User: The target is the UPF0102 protein HKL96_03435, from Phycisphaerae.

Target sequence: MQWKKNSTPAARLGRRGERLAAKHLRRHVGIKILARNVRCPGGEIDLIGLHHEDLVFIEVRTRSSEDFGPPELTIGHNKQRFLRRSARWFIARRRLERLTPRFDVVAIVWPPGQRPVVRHHVSVFAIRN

Starting binder sequence: MTRIEQIRQRFEEVRNGPDALRLVVETHAAAGKELRITMDAVASGRAPASPENREKIAQLKELGREIAKAAPENEKEFVRREERGEV

Predicted starting complex, target first:
């Protein structure tokens, strides 16, 4: 039974990471958050923002350490395919074709009892291959 | 009517209607474009760094913040309408 997913440590870290990413993007980058946790066919987009004329699809990765490499090290081909497909779906469904899609990653390393380190990577891949 | 007033009026017309997220995003973009044009004109010397232009810049920044603050609620409402079969 998984209807109480918010109680796991990993889920709590992920939600904390998403809130921190949204705050960081608003305060330090100037991205306006349009939507969070957007349900799409095949998954969920963490954050969608507006930056000038860019519609920014944002993947948030939060880890408690870098023991298994930096959290932003790779966005695999499957994840890129999902994000591209989901971006096209979202754009069509909200009729946002006039905006330029952009895909960003926010990587957060947040060790227990320590201050988080936030790294924002702009435009990590294009909507077209 | 000033450009700021036009953008605000449009925002108020669309913020609670159908297609609200798209139209709110478009009005935010219009406010942002006007802000960039005004700031660029002042920075380049094409327009004076007058109290009037400083106030216009401040008003555009505030309008942009107001419009952006509404967008997440418009998306939530779109999802609710979709779940009800209204869109």
């Amino acid at each position: 039974m998984q209807w109480k997913k918010n109680s796991t440590p990993a889920a709590r870290l992920g939600r904390r990471g998403e809130r921190l990413a949204a705050k960081h993007l608003r305060r330090h980058v100037g991205i306006k958050i349009l939507a969070r946790n957007v349900r799409c066919p095949g998954g969920e987009i963490d954050l969608i923002g507006l930056h000038h004329e860019d519609l920014v699809f944002i993947e948030v990765r939060t880890r408690s350490s870098e023991d298994f490499g930096p959290p932003e090290l790779t966005i695999g081909h499957n994840k890129q395919r999902f994000l591209r497909r989901s971006a096209r779906w979202f754009i069509a469904r909200r009729r946002l074709e006039r905006l330029t899609p952009r895909f960003d990653v926010v990587a957060i390393v947040w060790p227990p009892g320590q201050r988080p380190v936030v790294r924002h990577h702009v435009s990590v891949f294009a909507i077209r291959n | 009517m000033t450009r700021i007033e036009q953008i605000r009026q449009r925002f108020e017309e669309v913020r609670n209607g159908p297609d609200a997220l798209r139209l709110v995003v478009e009005t935010h973009a219009a406010a942002g474009k006007e802000l960039r044009i005004t700031m660029d004109a002042v920075a380049s010397g094409r327009a004076p760094a007058s109290p009037e232009n400083r106030e216009k810049i401040a008003q555009l920044k505030e309008l942009g913040r107001e419009i952006a603050k509404a967008a997440p609620e418009n998306e939530k409402e779109f999802v609710r309408r979709e779940e009800r079969g209204e869109v």

Expert: All structures and outcomes here are computed, and none comes from an experiment.

User: Binder D19 forms a salt bridge with target R95, and binder A68 rests against target K32. Do the replacements D19E and A68D together favour complex formation?

Expert: They are predicted to disfavour it, so the starting design remains the incumbent. No reliable pose emerges. The longer glutamate may misalign the bridge, or aspartate may be too polar for the alanine's place, but the effects cannot be separated.

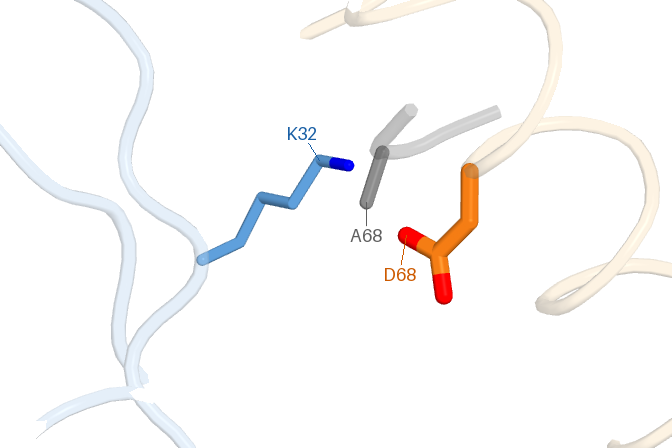
A68D beside target K32, with the old side chain gray, the new one orange and target residues blue. Dashes in these pictures mark polar contacts in a single prediction; the text counts only contacts that most of the models share.

User: In the binder's second helix, R22 lies against target R95 and L96, and V25 against L34, L50, L96 and L99. How do R22Y and V25Y affect recognition?

Expert: Predicted recognition suffers, and the binder has no convincing placement. Tyrosine may be too large for the leucine cluster around V25, though either replacement could be responsible.

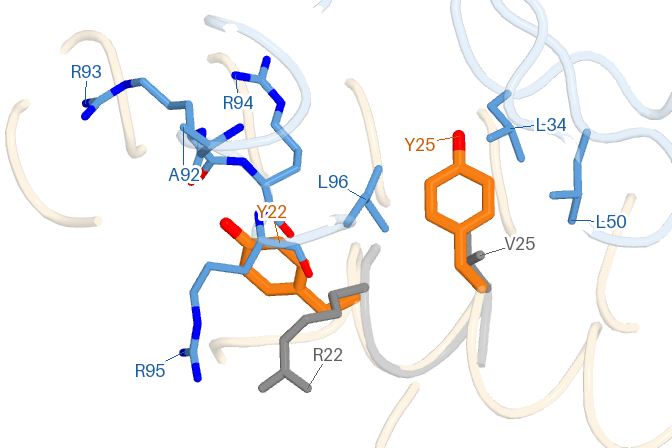
R22Y and V25Y overlaid on the incumbent's pose, with target residues including L34, L50, R95 and L96.

User: K56, in the binder's third helix, makes no lasting contact with the target. Does K56R weaken or strengthen the grip?

Expert: Neither: the modelled grip is essentially unchanged, and the incumbent stays. Arginine makes no lasting contact either, which fits a swap that conserves charge away from the interface.

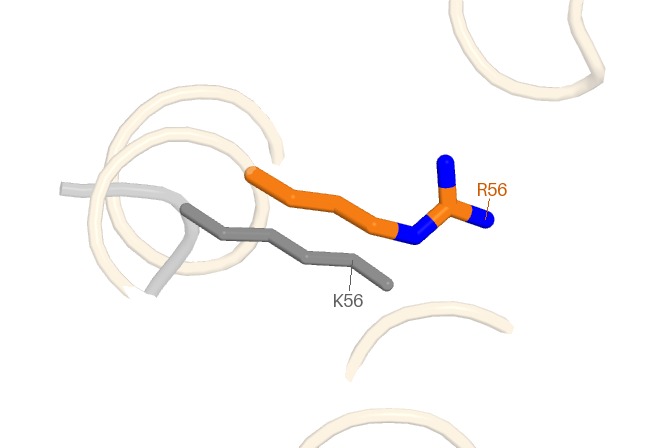
K56R, with no target residue close enough to draw.

User: Binder D19 pairs with target R95, while L21 only grazes target F90 and R94. Predict the consequence of D19L with L21I for engagement.

Expert: Probably weaker engagement, with no dependable pose. Leucine cannot form the loop's salt bridge, which is a plausible cause, although the branched isoleucine could also disturb the second helix.

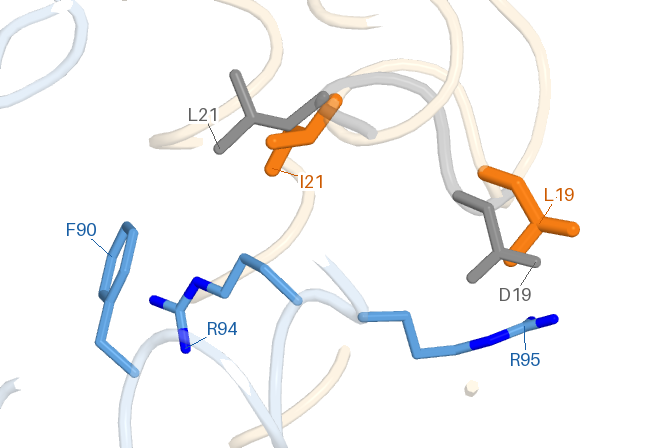
D19L and L21I overlaid on the incumbent's pose, with target F90, R94 and R95.

User: E26, in the binder's second helix, just brushes target R98. Is complex formation favoured or disfavoured by E26T?

Expert: Disfavoured, in the prediction, and the placement becomes uncertain. So faint a contact does little to explain this. Threonine is short and branched near the backbone, so it may suit the helix less well.

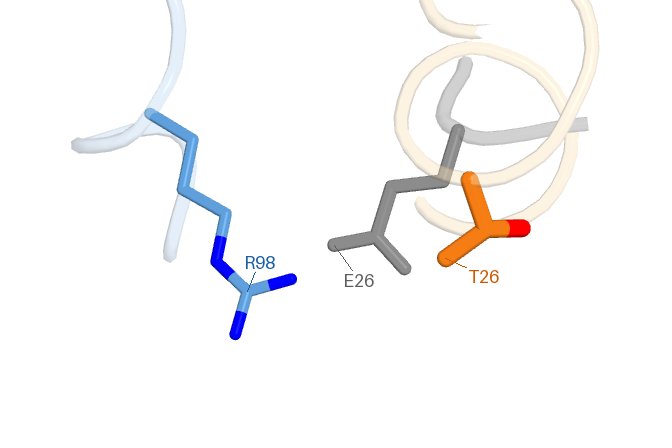
E26T with target R98.

User: Binder R22 leans on target R95 and L96, close to the positive charge of R95. What does R22E do to recognition?

Expert: Recognition is predicted to suffer, and no trustworthy pose is found. Although an acid might be expected to attract R95, the packing of arginine's long side chain may be worth more than the charge match.

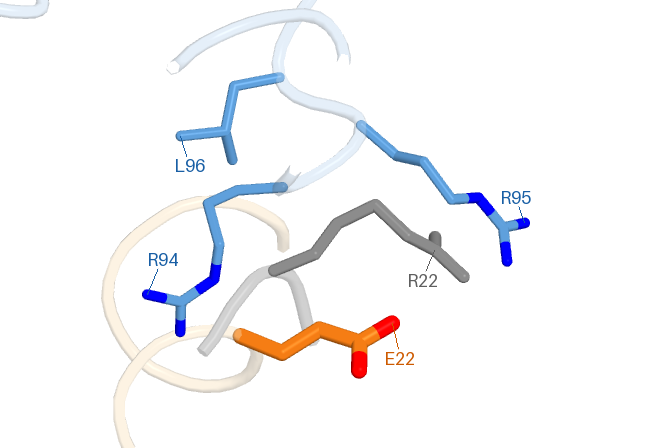
R22E with target R94, R95 and L96.

User: N74, in the binder's third helix, has no steady partner on the target. Does N74L tighten or loosen the grip?

Expert: It tightens the predicted grip, and this variant becomes the incumbent. L74 has no steady partner either. Elsewhere, binder L21 gains contact with target F90, binder H28 moves from target L50 to K32, and binder R36 loses its salt bridge to target E53. The benefit seems indirect, perhaps because leucine is better at stabilising a helix.

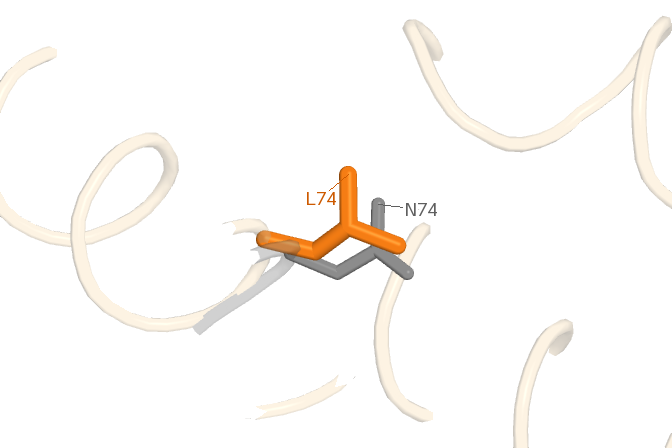
N74L, with no target residue near enough to show.

User: Farther along that helix, binder E82 now forms salt bridges with target R93 and R94. What do you expect of engagement with E82Y?

Expert: Probably far weaker engagement, with no credible pose. A rigid aromatic ring may fit poorly beside these arginines. The bridges necessarily go too, but this variant cannot show whether their loss is what matters.

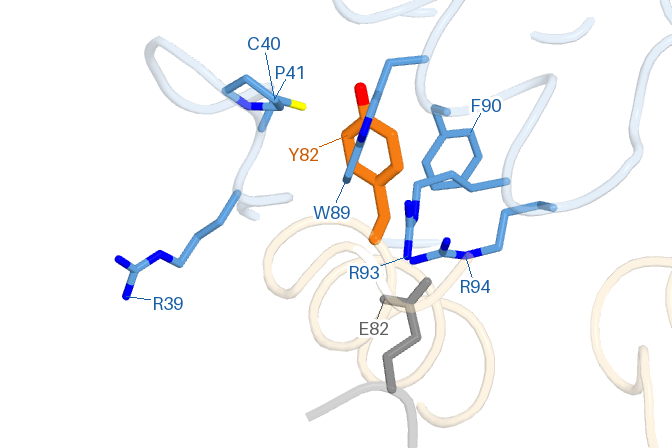
E82Y overlaid on the incumbent's pose, with target residues including W89, F90, R93 and R94.

User: Binder F78 rests on target R94, next to the bridges from E82 to R93 and R94. Do F78L and E82K together favour or disfavour the complex?

Expert: They strongly favour it in the prediction, and both enter the incumbent. L78 still touches R94, and K82 lies against R93 despite the like charge. Binder H28 returns from target K32 to L50, A29 gains target E53 and L99, and L21 leaves target L34 and F90.

The bridges from E82 are evidently dispensable. The second helix may now sit better, though this variant alone cannot credit either replacement.

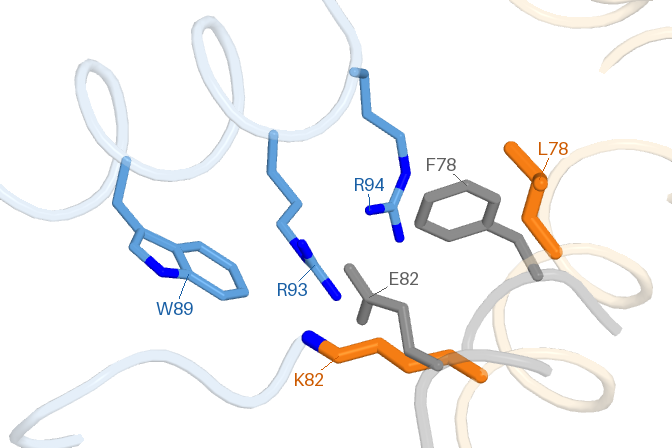
F78L and E82K with target W89, R93 and R94.

User: Binder R22 contacts target R95 and L96, and binder L35 contacts target H52. How is recognition affected by R22G with L35M?

Expert: Predicted recognition suffers badly, leaving no well-defined pose. Glycine removes the side chain that covers R95 and L96 and tends to loosen helices. That is a likely cause, but methionine may contribute.

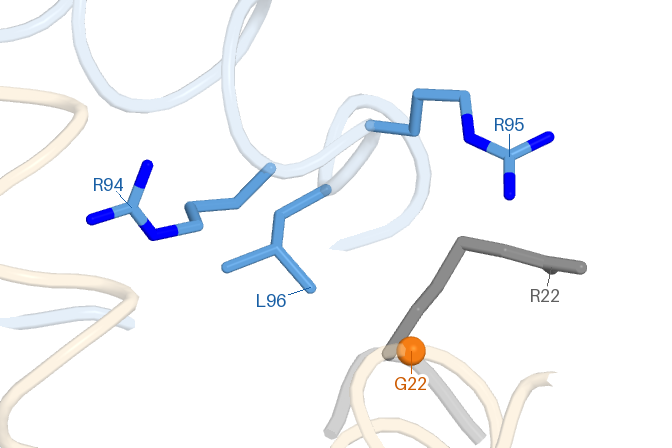
R22G overlaid on the incumbent's pose, with target R94, R95 and L96.

User: Binder A29 sits against target E53 and L99, while E75 touches target F90 and forms a salt bridge with R94. Do A29F and E75M weaken or strengthen the grip?

Expert: They greatly weaken the modelled grip, and the binder cannot be placed reliably. Phenylalanine may crowd a spot that fits alanine, and methionine has no charge to pair with R94. Either could account for the loss.

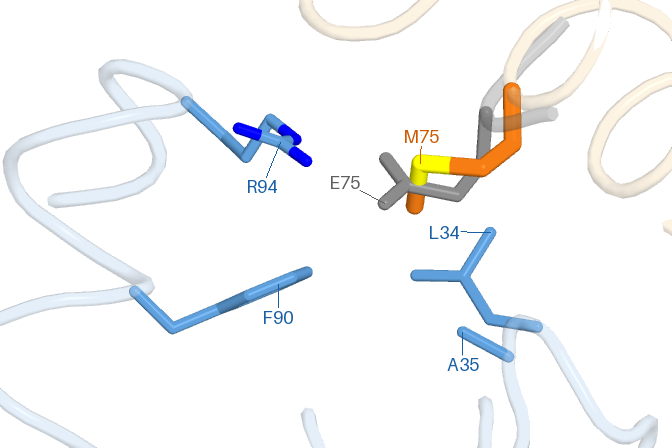
E75M overlaid on the incumbent's pose, with target L34, A35, F90 and R94.

User: Take binder E75 alone, with its contact to target F90 and bridge to R94. Predict the consequence of E75P for engagement.

Expert: Probably weaker engagement. The pose shifts, and P75 makes no steady contact. Binder R22 loses target L96, and binder L35 loses target H52.

New links appear: a hydrogen bond from the backbone of binder A71 to target K32, a backbone hydrogen bond between binder L74 and target L34, and a salt bridge from binder E73 to the target's R36. They apparently cannot make up for the missing bridge to R94 and any strain proline puts on the helix.

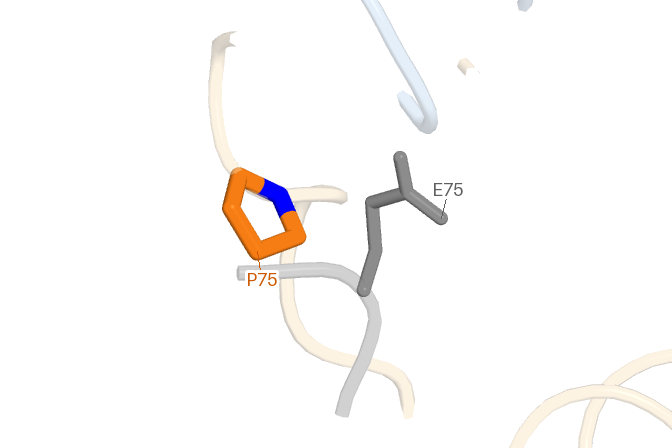
E75P, with the earlier binder overlaid on the variant's pose and no target residue close enough to draw.

User: Binder L78 lies against target R94. Is complex formation favoured or disfavoured by L78F?

Expert: Favoured, by the prediction, so the restored phenylalanine joins the incumbent. F78 reaches R93 as well as R94, and binder E75 gains contact with target A35. A flat ring probably covers the arginines better than leucine does.

This also points to E82K as the source of the large gain in the earlier pair, although the contacts at position 82 do not explain why.

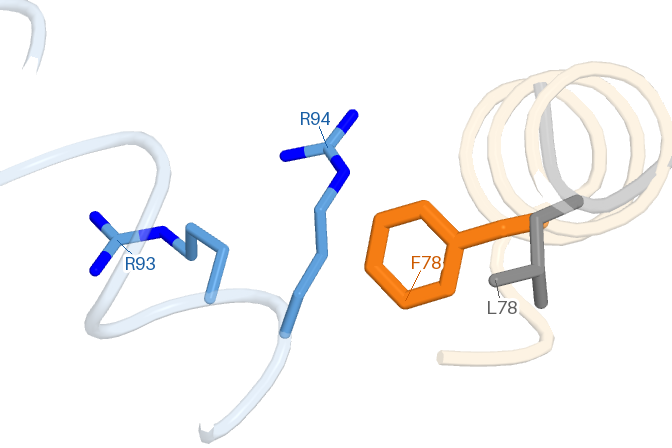
L78F with target R93 and R94.

User: Binder L35 touches target H52, and A68 touches target K32. What happens to recognition with L35F and A68D?

Expert: It is predicted to suffer badly, with no reliable pose. Both variants containing A68D lose ground, which suggests that an acid fits poorly here despite the neighbouring lysine. It is never tested alone, however, and phenylalanine may crowd H52.

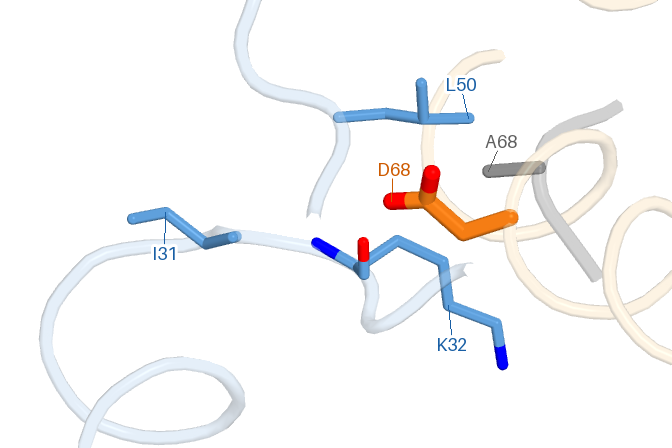
A68D overlaid on the incumbent's pose, with target I31, K32 and L50.

User: K33, in the binder's second helix, lies against target E53. Does K33L strengthen or weaken the grip?

Expert: It sharply weakens the predicted grip, and no convincing placement remains. Lysine has no modelled salt bridge here, but its positive charge may still complement this acidic loop residue in a way leucine cannot.

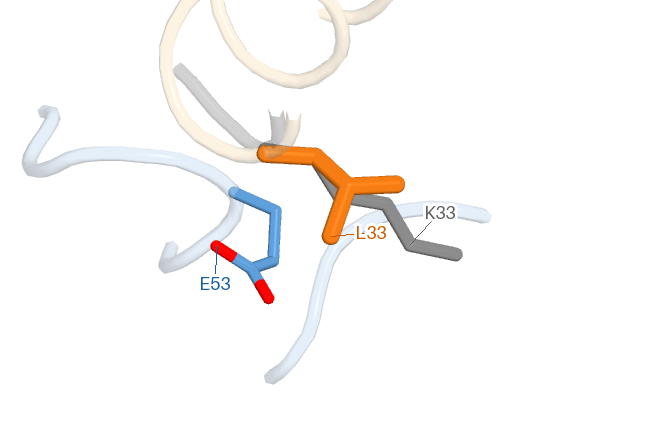
K33L overlaid on the incumbent's pose, with target E53.

User: Binder E75 now nestles against target L34, A35 and F90 and bridges to R94. What should E75K do to engagement?

Expert: Engagement is probably far weaker, and the pose becomes uncertain. Lysine would put a positive charge where R94 had an acidic partner. Every variant that removes this glutamate fares worse, which suggests that its charge matters.

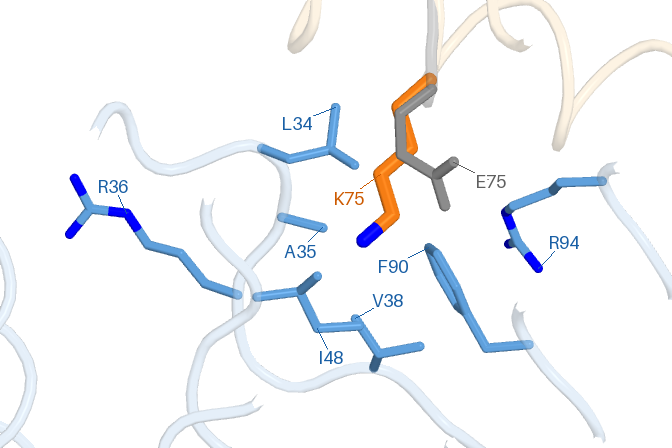
E75K overlaid on the incumbent's pose, with target residues including L34, A35, F90 and R94.

User: Binder V25 meets target L50, L96 and L99, and F78 covers target R93 and R94. Do V25I and F78W favour or disfavour complex formation?

Expert: Neither: predicted formation is about the same, so the incumbent stands. I25 keeps the valine's partners and adds L34, W78 stays on R93 and R94, and binder E75 loses target A35. Both sites seem to tolerate a somewhat larger residue of the same kind, though opposing effects could cancel.

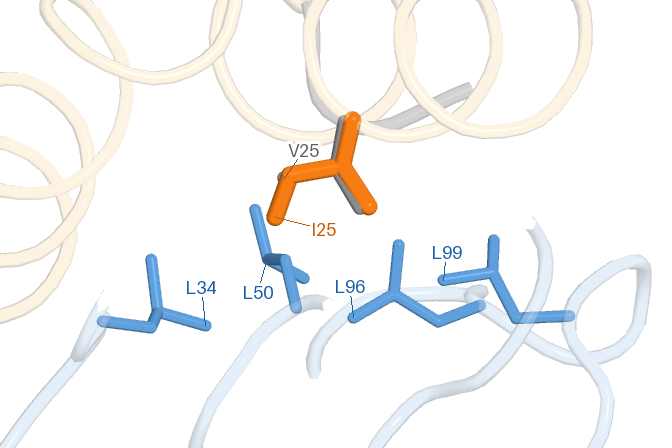
V25I with target L34, L50, L96 and L99.

User: Binder E26 only skims target R95, R98 and L99. How does E26F affect recognition?

Expert: Modelled recognition looks essentially the same, and the replacement is not kept. F26 settles against target L96, R98 and L99, and binder R22 gains a hydrogen bond to the backbone of target R95. Meanwhile, binder V25 loses target L50, A29 loses L99, and P72 loses K32. The gains and losses appear to balance.

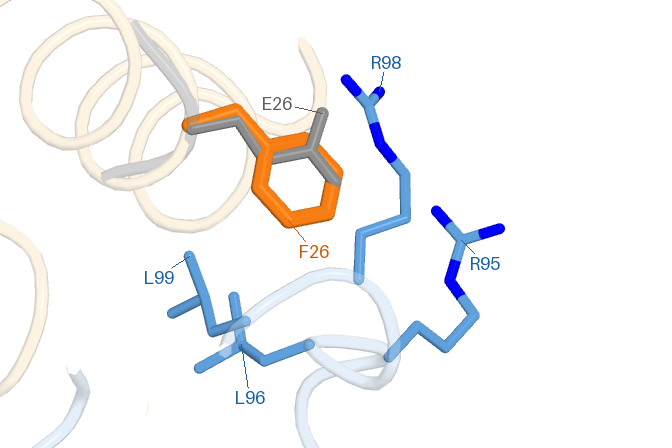
E26F with target R95, L96, R98 and L99.

User: Starting again from binder E26, at the fringe of target R95, R98 and L99, does E26R weaken or strengthen the grip?

Expert: It greatly weakens the predicted grip. The binder adopts a different pose, in which R26 has no lasting target contact. Repulsion from R95 and R98 is a plausible reason: phenylalanine shows that an acid is not required here, but a positive charge seems unwelcome.

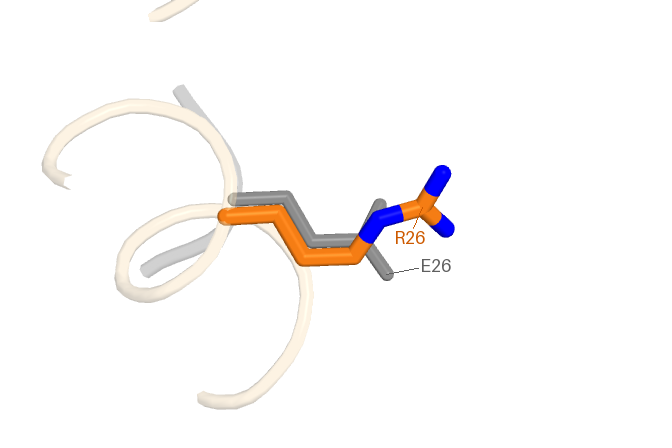
E26R, with the earlier binder overlaid on the variant's pose and no target residue near enough to show.

User: Which design is best overall, and what does this target want from a binder?

Expert: The best is the incumbent, which differs from the start by N74L and E82K. It is predicted to bind far better than the starting design, with a confidently modelled interface.

Final binder sequence: MTRIEQIRQRFEEVRNGPDALRLVVETHAAAGKELRITMDAVASGRAPASPENREKIAQLKELGREIAKAAPELEKEFVRRKERGEV

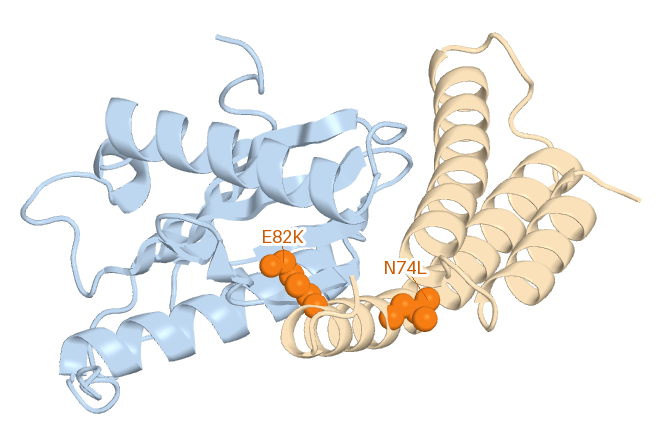
The whole final complex, with the target pale blue, the binder pale orange and side chains that differ from the start as orange spheres.

The predictions favour a compact hydrophobic residue at binder position 25, valine or perhaps isoleucine, against target L50, L96 and L99. Around target R93 and R94, they favour glutamate at 75 to pair with R94 and an aromatic ring at 78. They also favour keeping R22 against target R95 and L96, and K33 beside target E53.

Leucine at 74 and lysine at 82 seem to help indirectly, since neither is among the final design's steady contacts. Binder D19, A29, L35 and A68, which meet target R95, E53, H52 and K32 respectively, are safest left alone, though each is changed only in pairs.

The predictions argue against glutamate at 22, threonine or arginine at 26, leucine at 33, proline or lysine at 75, and tyrosine at 82. Bulky rings at 25 and 29 are suspect on less direct evidence. Charge matching alone is a poor guide on this arginine-rich surface: an acid is favoured at 75, yet basic residues outperform acids at 22 and 82.